Changing a nanobody's grip on a Campylobacter mercury transporter

The surface that this nanobody covered on a mercury transporter from Campylobacter was made of a helix, neighbouring strands and nearby loops. It was rich in lysine and glutamate, with leucine and valine among them. All structures and binding effects described here were computed rather than measured.

Target sequence: MKKLFLSFLCLSSFVLADQTYYLNVKNMNCGGCARNIEKLSNTVATVISMNYDLQTKDVNLTIKDNDDIKKVLNIIEEKGYKVKLKD

Starting nanobody: QVQLVESGGGLVQAGGSLRLSCAASGATSDLLSITWFRQAPGKEREFVAAVSLELPYTTYLPSVKGRFTISRDNAKNTVYLQMSSLKPEDTAVYYCGGSELYFARAEKRIDYWGQGTQVTVSS

Computed backbone of the complex, before any changes:
């Protein structure tokens, strides 16, 4: 019963599927930078998850489907981060 | 590293048209946007129009919106500013600026500058 209801709700939520973007942030040099990027992203989008690697400067950012990645790119650039959207 | 060369300026009558070109060469792999600025005598350099080279994004100074169109030809590494319905107040030196940012509407965000091209609009 509980698993069936959770599965139904999960399927309904996934109809509005979240979008994952692959970014490189050249000057993300510390964990504090990554947390600031997540905080800034959350001001213009709903961030579902963010994973990062400080050696490669790669960021995997998942936001809600109806949110605009261009707004996220803009707000983190305003803070002085050099971001590129990966293929 | 990145060189920007403007061309297409000149003298034109009010109501006329010009197309400016900004050709990029050199190490352009990190170049993400091109922005046109202009500077009239005795005035500060002002933003005119910008285009992202990889995203579907353009933006314009309100006073030129509908008269100017910015476009890109990525195969030629060239950005164009088509200027129509020109007015004497459009008279200025026009500069293209290149940025390693997607969105660069302010001078402080520009990494590379062209030499400028004069546009003169007579009444």
């Amino acid at each position: 019963m509980k698993k069936l209801f959770l599965s139904f709700l999960c399927l309904s939520s996934f109809v509005l599927a979240d979008q994952t973007y692959y970014l490189n942030v050249k000057n993300m040099n510390c964990g504090g930078c990554a947390r600031n990027i997540e905080k800034l992203s959350n001001t213009v989008a709903t961030v579902i998850s963010m994973n990062y690697d400080l050696q490669t400067k790669d960021v995997n950012l998942t936001i809600k489907d109806n949110d605009d990645i261009k707004k996220v790119l803009n707000i983190i650039e305003e803070k002085g981060y050099k971001v590129k959207l990966k293929d | 590293q990145v060189q920007l060369v403007e061309s297409g300026g000149g003298l034109v009558q009010a109501g006329g048209s010009l197309r400016l070109s900004c050709a990029a060469s050199g190490a352009t792999s990190d170049l993400l946007s091109i922005t046109w600025f202009r500077q009239a005598p005795g005035k500060e350099r002002e933003f005119v129009a910008a285009v992202s080279l990889e995203l579907p994004y353009t933006t314009y100074l309100p006073s030129v919106k509908g008269r100017f169109t910015i476009s890109r030809d990525n195969a030629k590494n060239t950005v164009y500013l088509q200027m129509s319905s020109l007015k004497p107040e459009d008279t200025a030196v026009y500069y293209c600026g290149g940025s390693e940012l997607y969105f660069a509407r302010a001078e402080k965000r520009i990494d590379y500058w062209g030499q400028g091209t004069q546009v003169t609009v007579s009444s």

Residues are numbered sequentially along each chain, not by an antibody scheme, and the nanobody's binding loops are called CDR1, CDR2 and CDR3. At each step, a script made replacements in the baseline, the best design so far. They were carried forward only if predicted binding improved.

Predicted affinity after the first step, Y57H+F103A, stood far below that of the baseline. The binder's Phe103, in CDR3, had rested against Lys70, Leu73 and Asn74 on the target helix, while its Tyr57, in CDR2, only grazed Lys70. The variant could not be placed reliably. Losing the phenyl ring was a plausible cause, though the replacements were not tested separately.

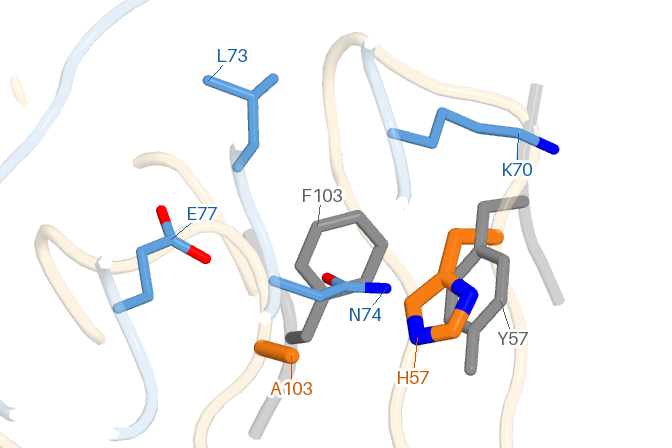
F103A+Y57H beside target Lys70, Leu73, Asn74 and Glu77, with old side chains gray, new ones orange and target residues blue. The close-ups each come from a single predicted structure, whose polar contacts are dashed; the text goes by what most predictions agree on, which may be fewer bonds.

Modelling placed S29D+D30W+Y102N far above the baseline. In the binder's CDR1, Asp29 kept a backbone hydrogen bond to target Lys84, and Trp30 traded a salt bridge with target Lys26 for packing across Lys26, Lys82, Val83 and Lys84. Lysine has a long hydrocarbon stem, which can make a good bed for an aromatic ring.

In CDR3, Asn102 gave up tyrosine's packing but hydrogen-bonded to target Glu77 through both side chain and backbone. The binder's Glu54 took over tyrosine's bond to the backbone of target Leu85. All three replacements entered the baseline and shared the credit.

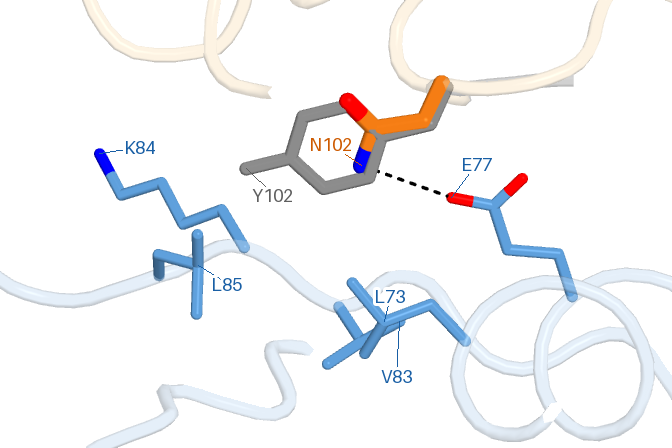
Y102N among target Leu73, Glu77, Val83, Lys84 and Leu85.

The F103Y change seemed to hurt predicted binding badly. The new tyrosine still lay against target Leu73 and Asn74, but a hydrogen bond to the backbone of Lys70 replaced packing on that residue. This part of the helix apparently preferred a wholly nonpolar ring.

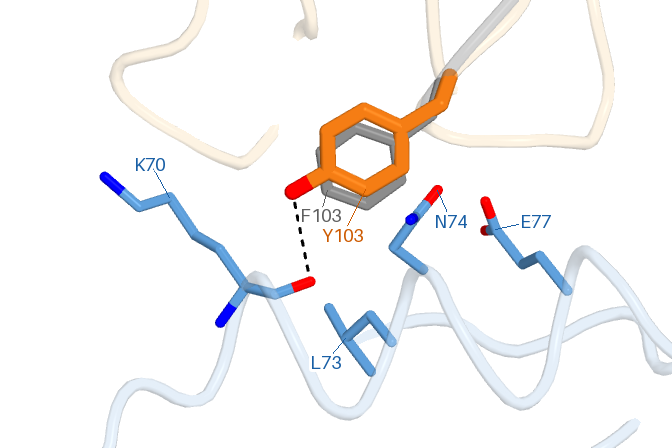
F103Y with target Lys70, Leu73, Asn74 and Glu77.

Introducing E54Q in CDR2 gave tighter predicted binding, and the replacement was kept. Like glutamate, the binder's Gln54 touched target Lys84 and Leu85 and hydrogen-bonded to the Leu85 backbone. The unchanged contacts did not explain the gain, although a neutral amide is generally easier to bury than a charge.

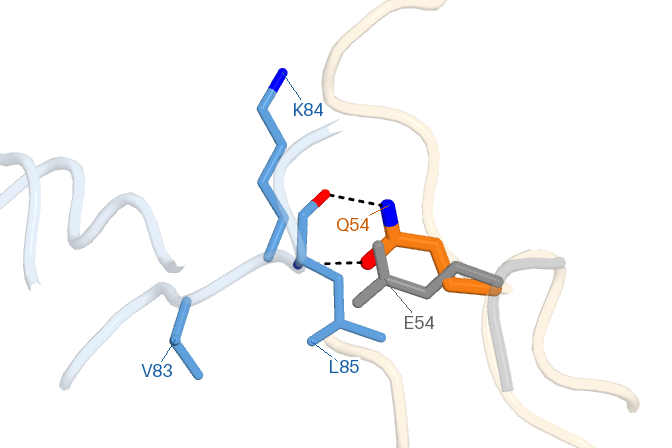
E54Q beside target Val83, Lys84 and Leu85.

Computed affinity after W30L fell far below the baseline's. The binder's Trp30 had by now spanned target Asn24, Lys26, Lys82, Val83 and Lys84, and with leucine no dependable binding position emerged. Being hydrophobic was apparently not enough without tryptophan's broad, flat face.

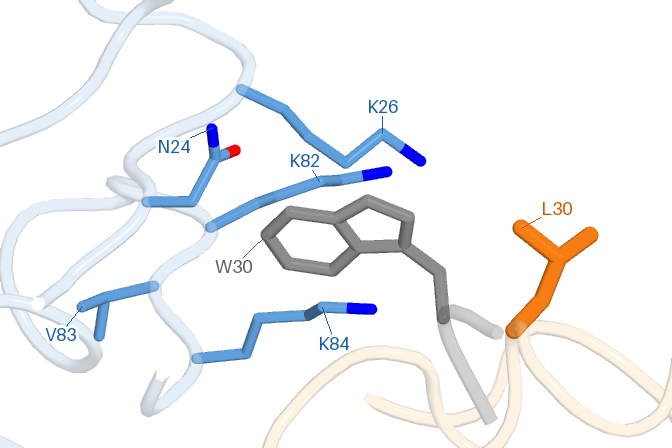
W30L with target Asn24, Lys26, Lys82, Val83 and Lys84.

The calculations put L55K+E100Q far beneath the baseline. The binder's Leu55, in CDR2, had leaned on target Lys70 and Leu73, and its Glu100, in CDR3, had formed salt bridges with target Lys26 and Lys82. The variant's placement was uncertain. Adding a positive charge and removing a negative one may both have suited this lysine-rich surface poorly.

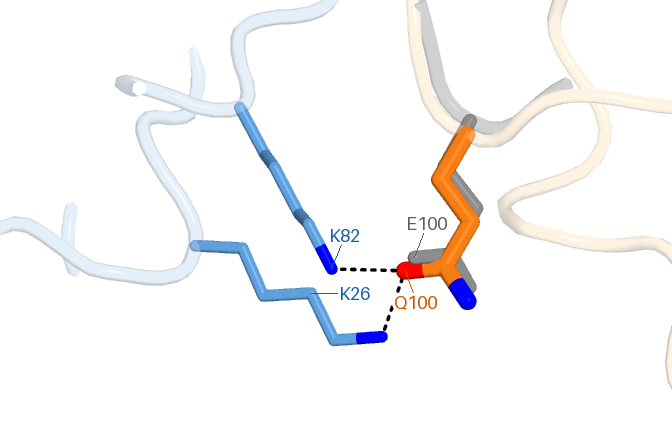
E100Q near target Lys26 and Lys82.

The F103H+R109F pair in CDR3 appeared to do great harm to modelled binding. The binder's His103 hydrogen-bonded to target Asn74 but lost phenylalanine's packing along the helix, and its Phe109 offered no lasting contact in place of arginine's salt bridge with target Glu78. New contacts elsewhere, including a salt bridge from binder Asp29 to target Lys84, evidently did not compensate.

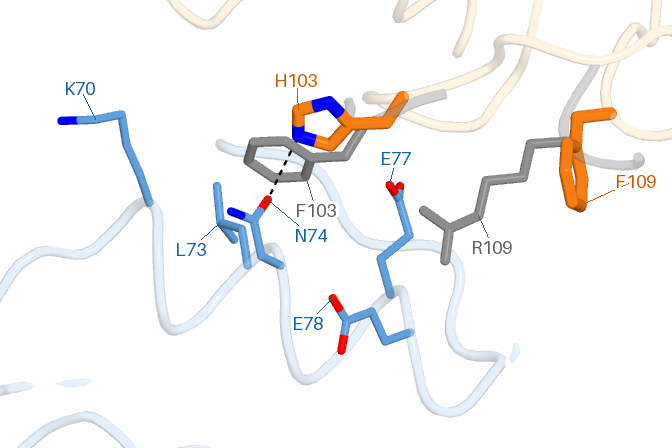
F103H+R109F along target Lys70, Leu73, Asn74, Glu77 and Glu78.

With W30D+N102Y, which restored two starting residues, predicted binding became much looser. The binder's Asp30 formed salt bridges with target Lys26 and Lys84 instead of packing broadly. Its Tyr102 reclaimed the backbone of target Leu85, while its Gln54 lost hold of Lys84 and Leu85. This suggested that binder positions 54 and 102 competed for the same spot.

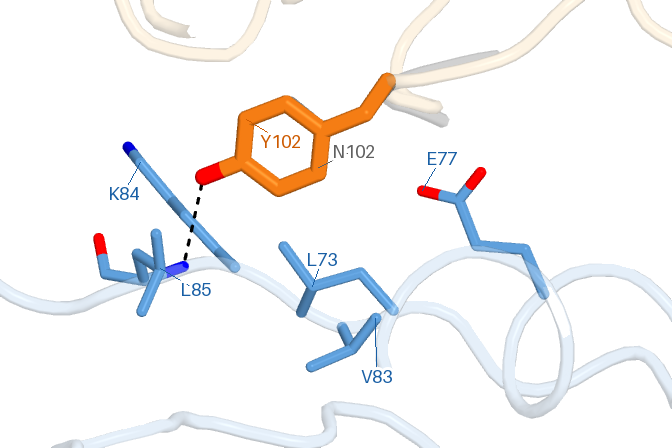
N102Y among target Leu73, Glu77, Val83, Lys84 and Leu85.

Expected affinity after L32D+L101P stood far below that of the baseline. The binder's Leu32, in CDR1, had touched target Lys84, and its Leu101, in CDR3, had lain against target Glu77 and Lys82. No trustworthy complex was found for the variant. It may have suffered from lost nonpolar packing, from proline constraining the loop, or both.

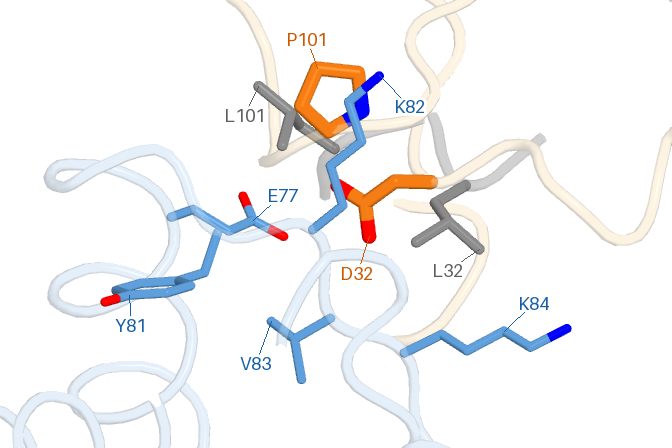
L32D+L101P laid onto the earlier design's pose, near target Glu77, Tyr81, Lys82, Val83 and Lys84.

Modelling ranked E100N+N102L far behind the baseline. These CDR3 replacements removed the charge that had paired with target Lys26 and Lys82 and the amide that had bonded to target Glu77. Either loss could have mattered, but the new complex was too uncertain to tell.

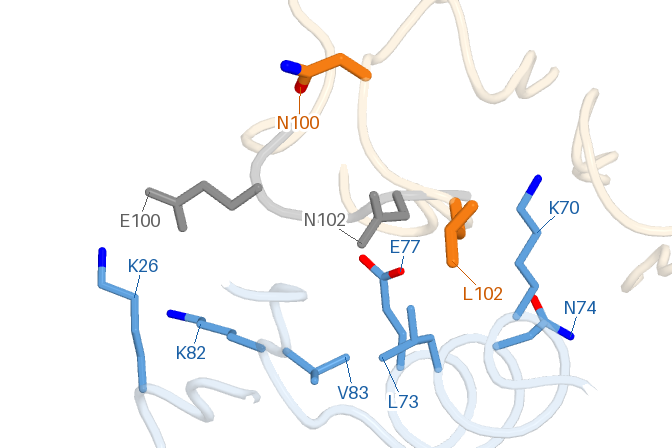
N102L+E100N with target residues including Lys26, Leu73, Glu77 and Lys82.

The F103N change seemed to weaken predicted binding sharply. The binder's Asn103 only brushed target Asn74 and Glu77, and its Leu101 slipped off target Lys82. Made alone, this replacement supported the idea that the helix needed a large nonpolar partner here.

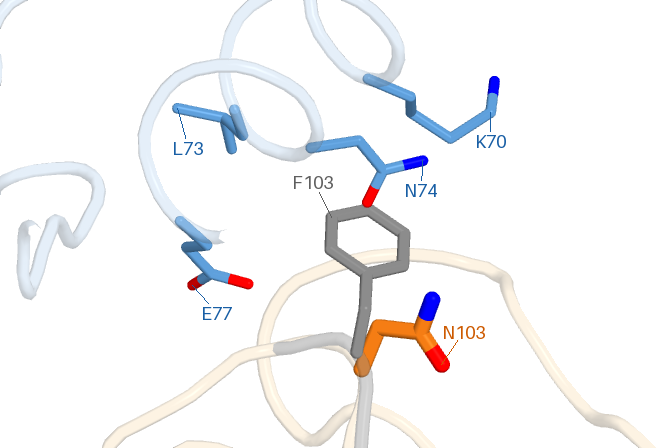
F103N beside target Lys70, Leu73, Asn74 and Glu77.

Introducing L55M in CDR2 gave looser computed binding. Methionine kept leucine's contacts with target Lys70 and Leu73 and also reached Leu85, while the binder's Phe103 stopped packing against target Glu77. These shifts did not clearly explain the decline, though branched leucine may have fitted better than flexible methionine.

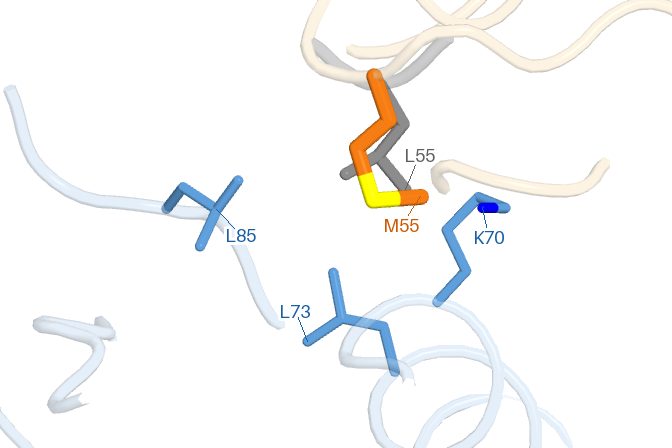
L55M near target Lys70, Leu73 and Leu85.

Predicted affinity after W30Y+L32E+N102R lay far below the baseline's. The step shrank the ring covering the target strands, charged the side chain beside target Lys84 and put a long arginine where asparagine had bonded to target Glu77. Without a reliable structure or separate tests, no single replacement could be blamed.

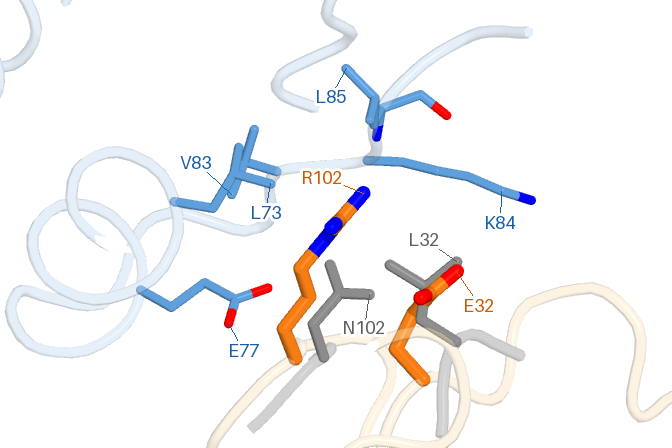
N102R+L32E with target Leu73, Glu77, Val83, Lys84 and Leu85.

The calculations placed I34V+P56Q above the baseline, so both were carried forward. Binder position 34, in CDR1, had no stable target contact before or after. In CDR2, Gln56 lost proline's contact with target Lys70, and the binder's Tyr57 settled against that lysine instead. The loops may have adjusted, but the contacts left the gain largely unexplained.

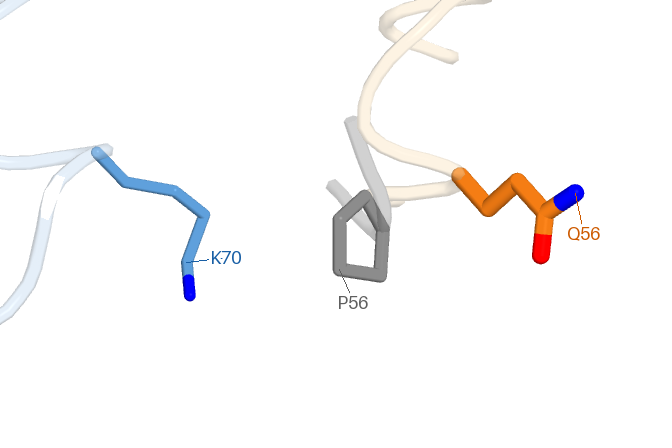
P56Q near target Lys70.

The W30D change on its own appeared to hurt modelled binding severely. The binder's Asp30 again formed salt bridges with target Lys26 and Lys84, but tryptophan's packing vanished, as did the backbone hydrogen bond between binder Asp29 and target Lys84. At this position, covering the lysines seemed worth more than pairing with their charges.

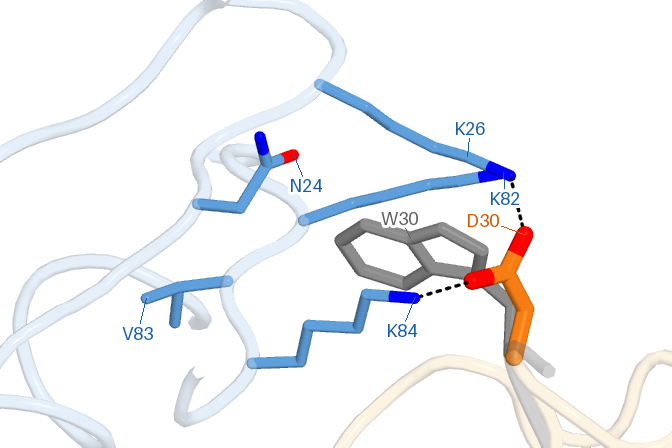
W30D with target Asn24, Lys26, Lys82, Val83 and Lys84.

With Y57D in CDR2, predicted binding held about steady, and the baseline kept its tyrosine. Aspartate stayed against target Lys70 and added a salt bridge to it. The cost of drawing both charges away from water may have offset their attraction.

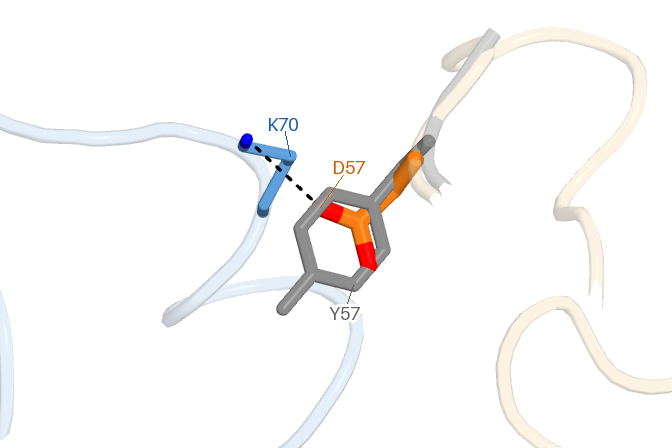
Y57D beside target Lys70.

Computed affinity after E100D+R109L stood far below that of the baseline. The binder's shorter Asp100 retained the salt bridges to target Lys26 and Lys82, and its Leu109 lost what had become only a glancing contact with target Glu78. Such small differences did not account for so large a drop.

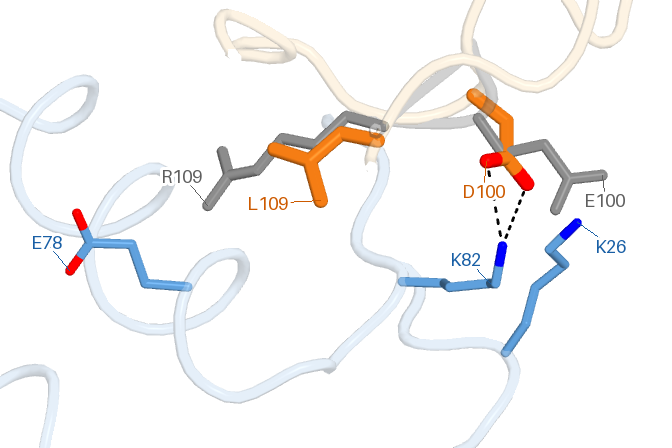
E100D+R109L near target Lys26, Glu78 and Lys82.

The best design overall carried S29D+D30W+I34V+E54Q+P56Q+Y102N and was predicted to bind far better than the starting nanobody.

Final sequence: QVQLVESGGGLVQAGGSLRLSCAASGATDWLLSVTWFRQAPGKEREFVAAVSLQLQYTTYLPSVKGRFTISRDNAKNTVYLQMSSLKPEDTAVYYCGGSELNFARAEKRIDYWGQGTQVTVSS

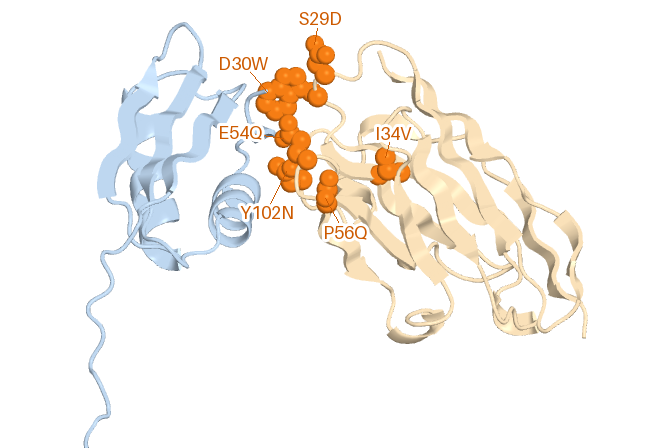
The whole final complex, with the target pale blue, the binder pale orange and side chains that differ from the start as orange spheres.

The predictions favored a binder with two aromatic anchors: Trp30 across the target's strand lysines, and Phe103 against Lys70, Leu73 and Asn74 on its helix. Around them, they favored neutral Gln54 at the backbone of target Leu85 and Leu55 against the helix. The best design also had Asn102 bonding to target Glu77, Glu100 pairing with target Lys26 and Lys82, and leucines packing at binder positions 32 and 101, though these were only ever changed alongside other residues. Binder position 57 accepted either tyrosine or aspartate. The clearest things to avoid were a smaller side chain at position 30 and a smaller or more polar one at 103, even when the exchange offered a new salt bridge or hydrogen bond.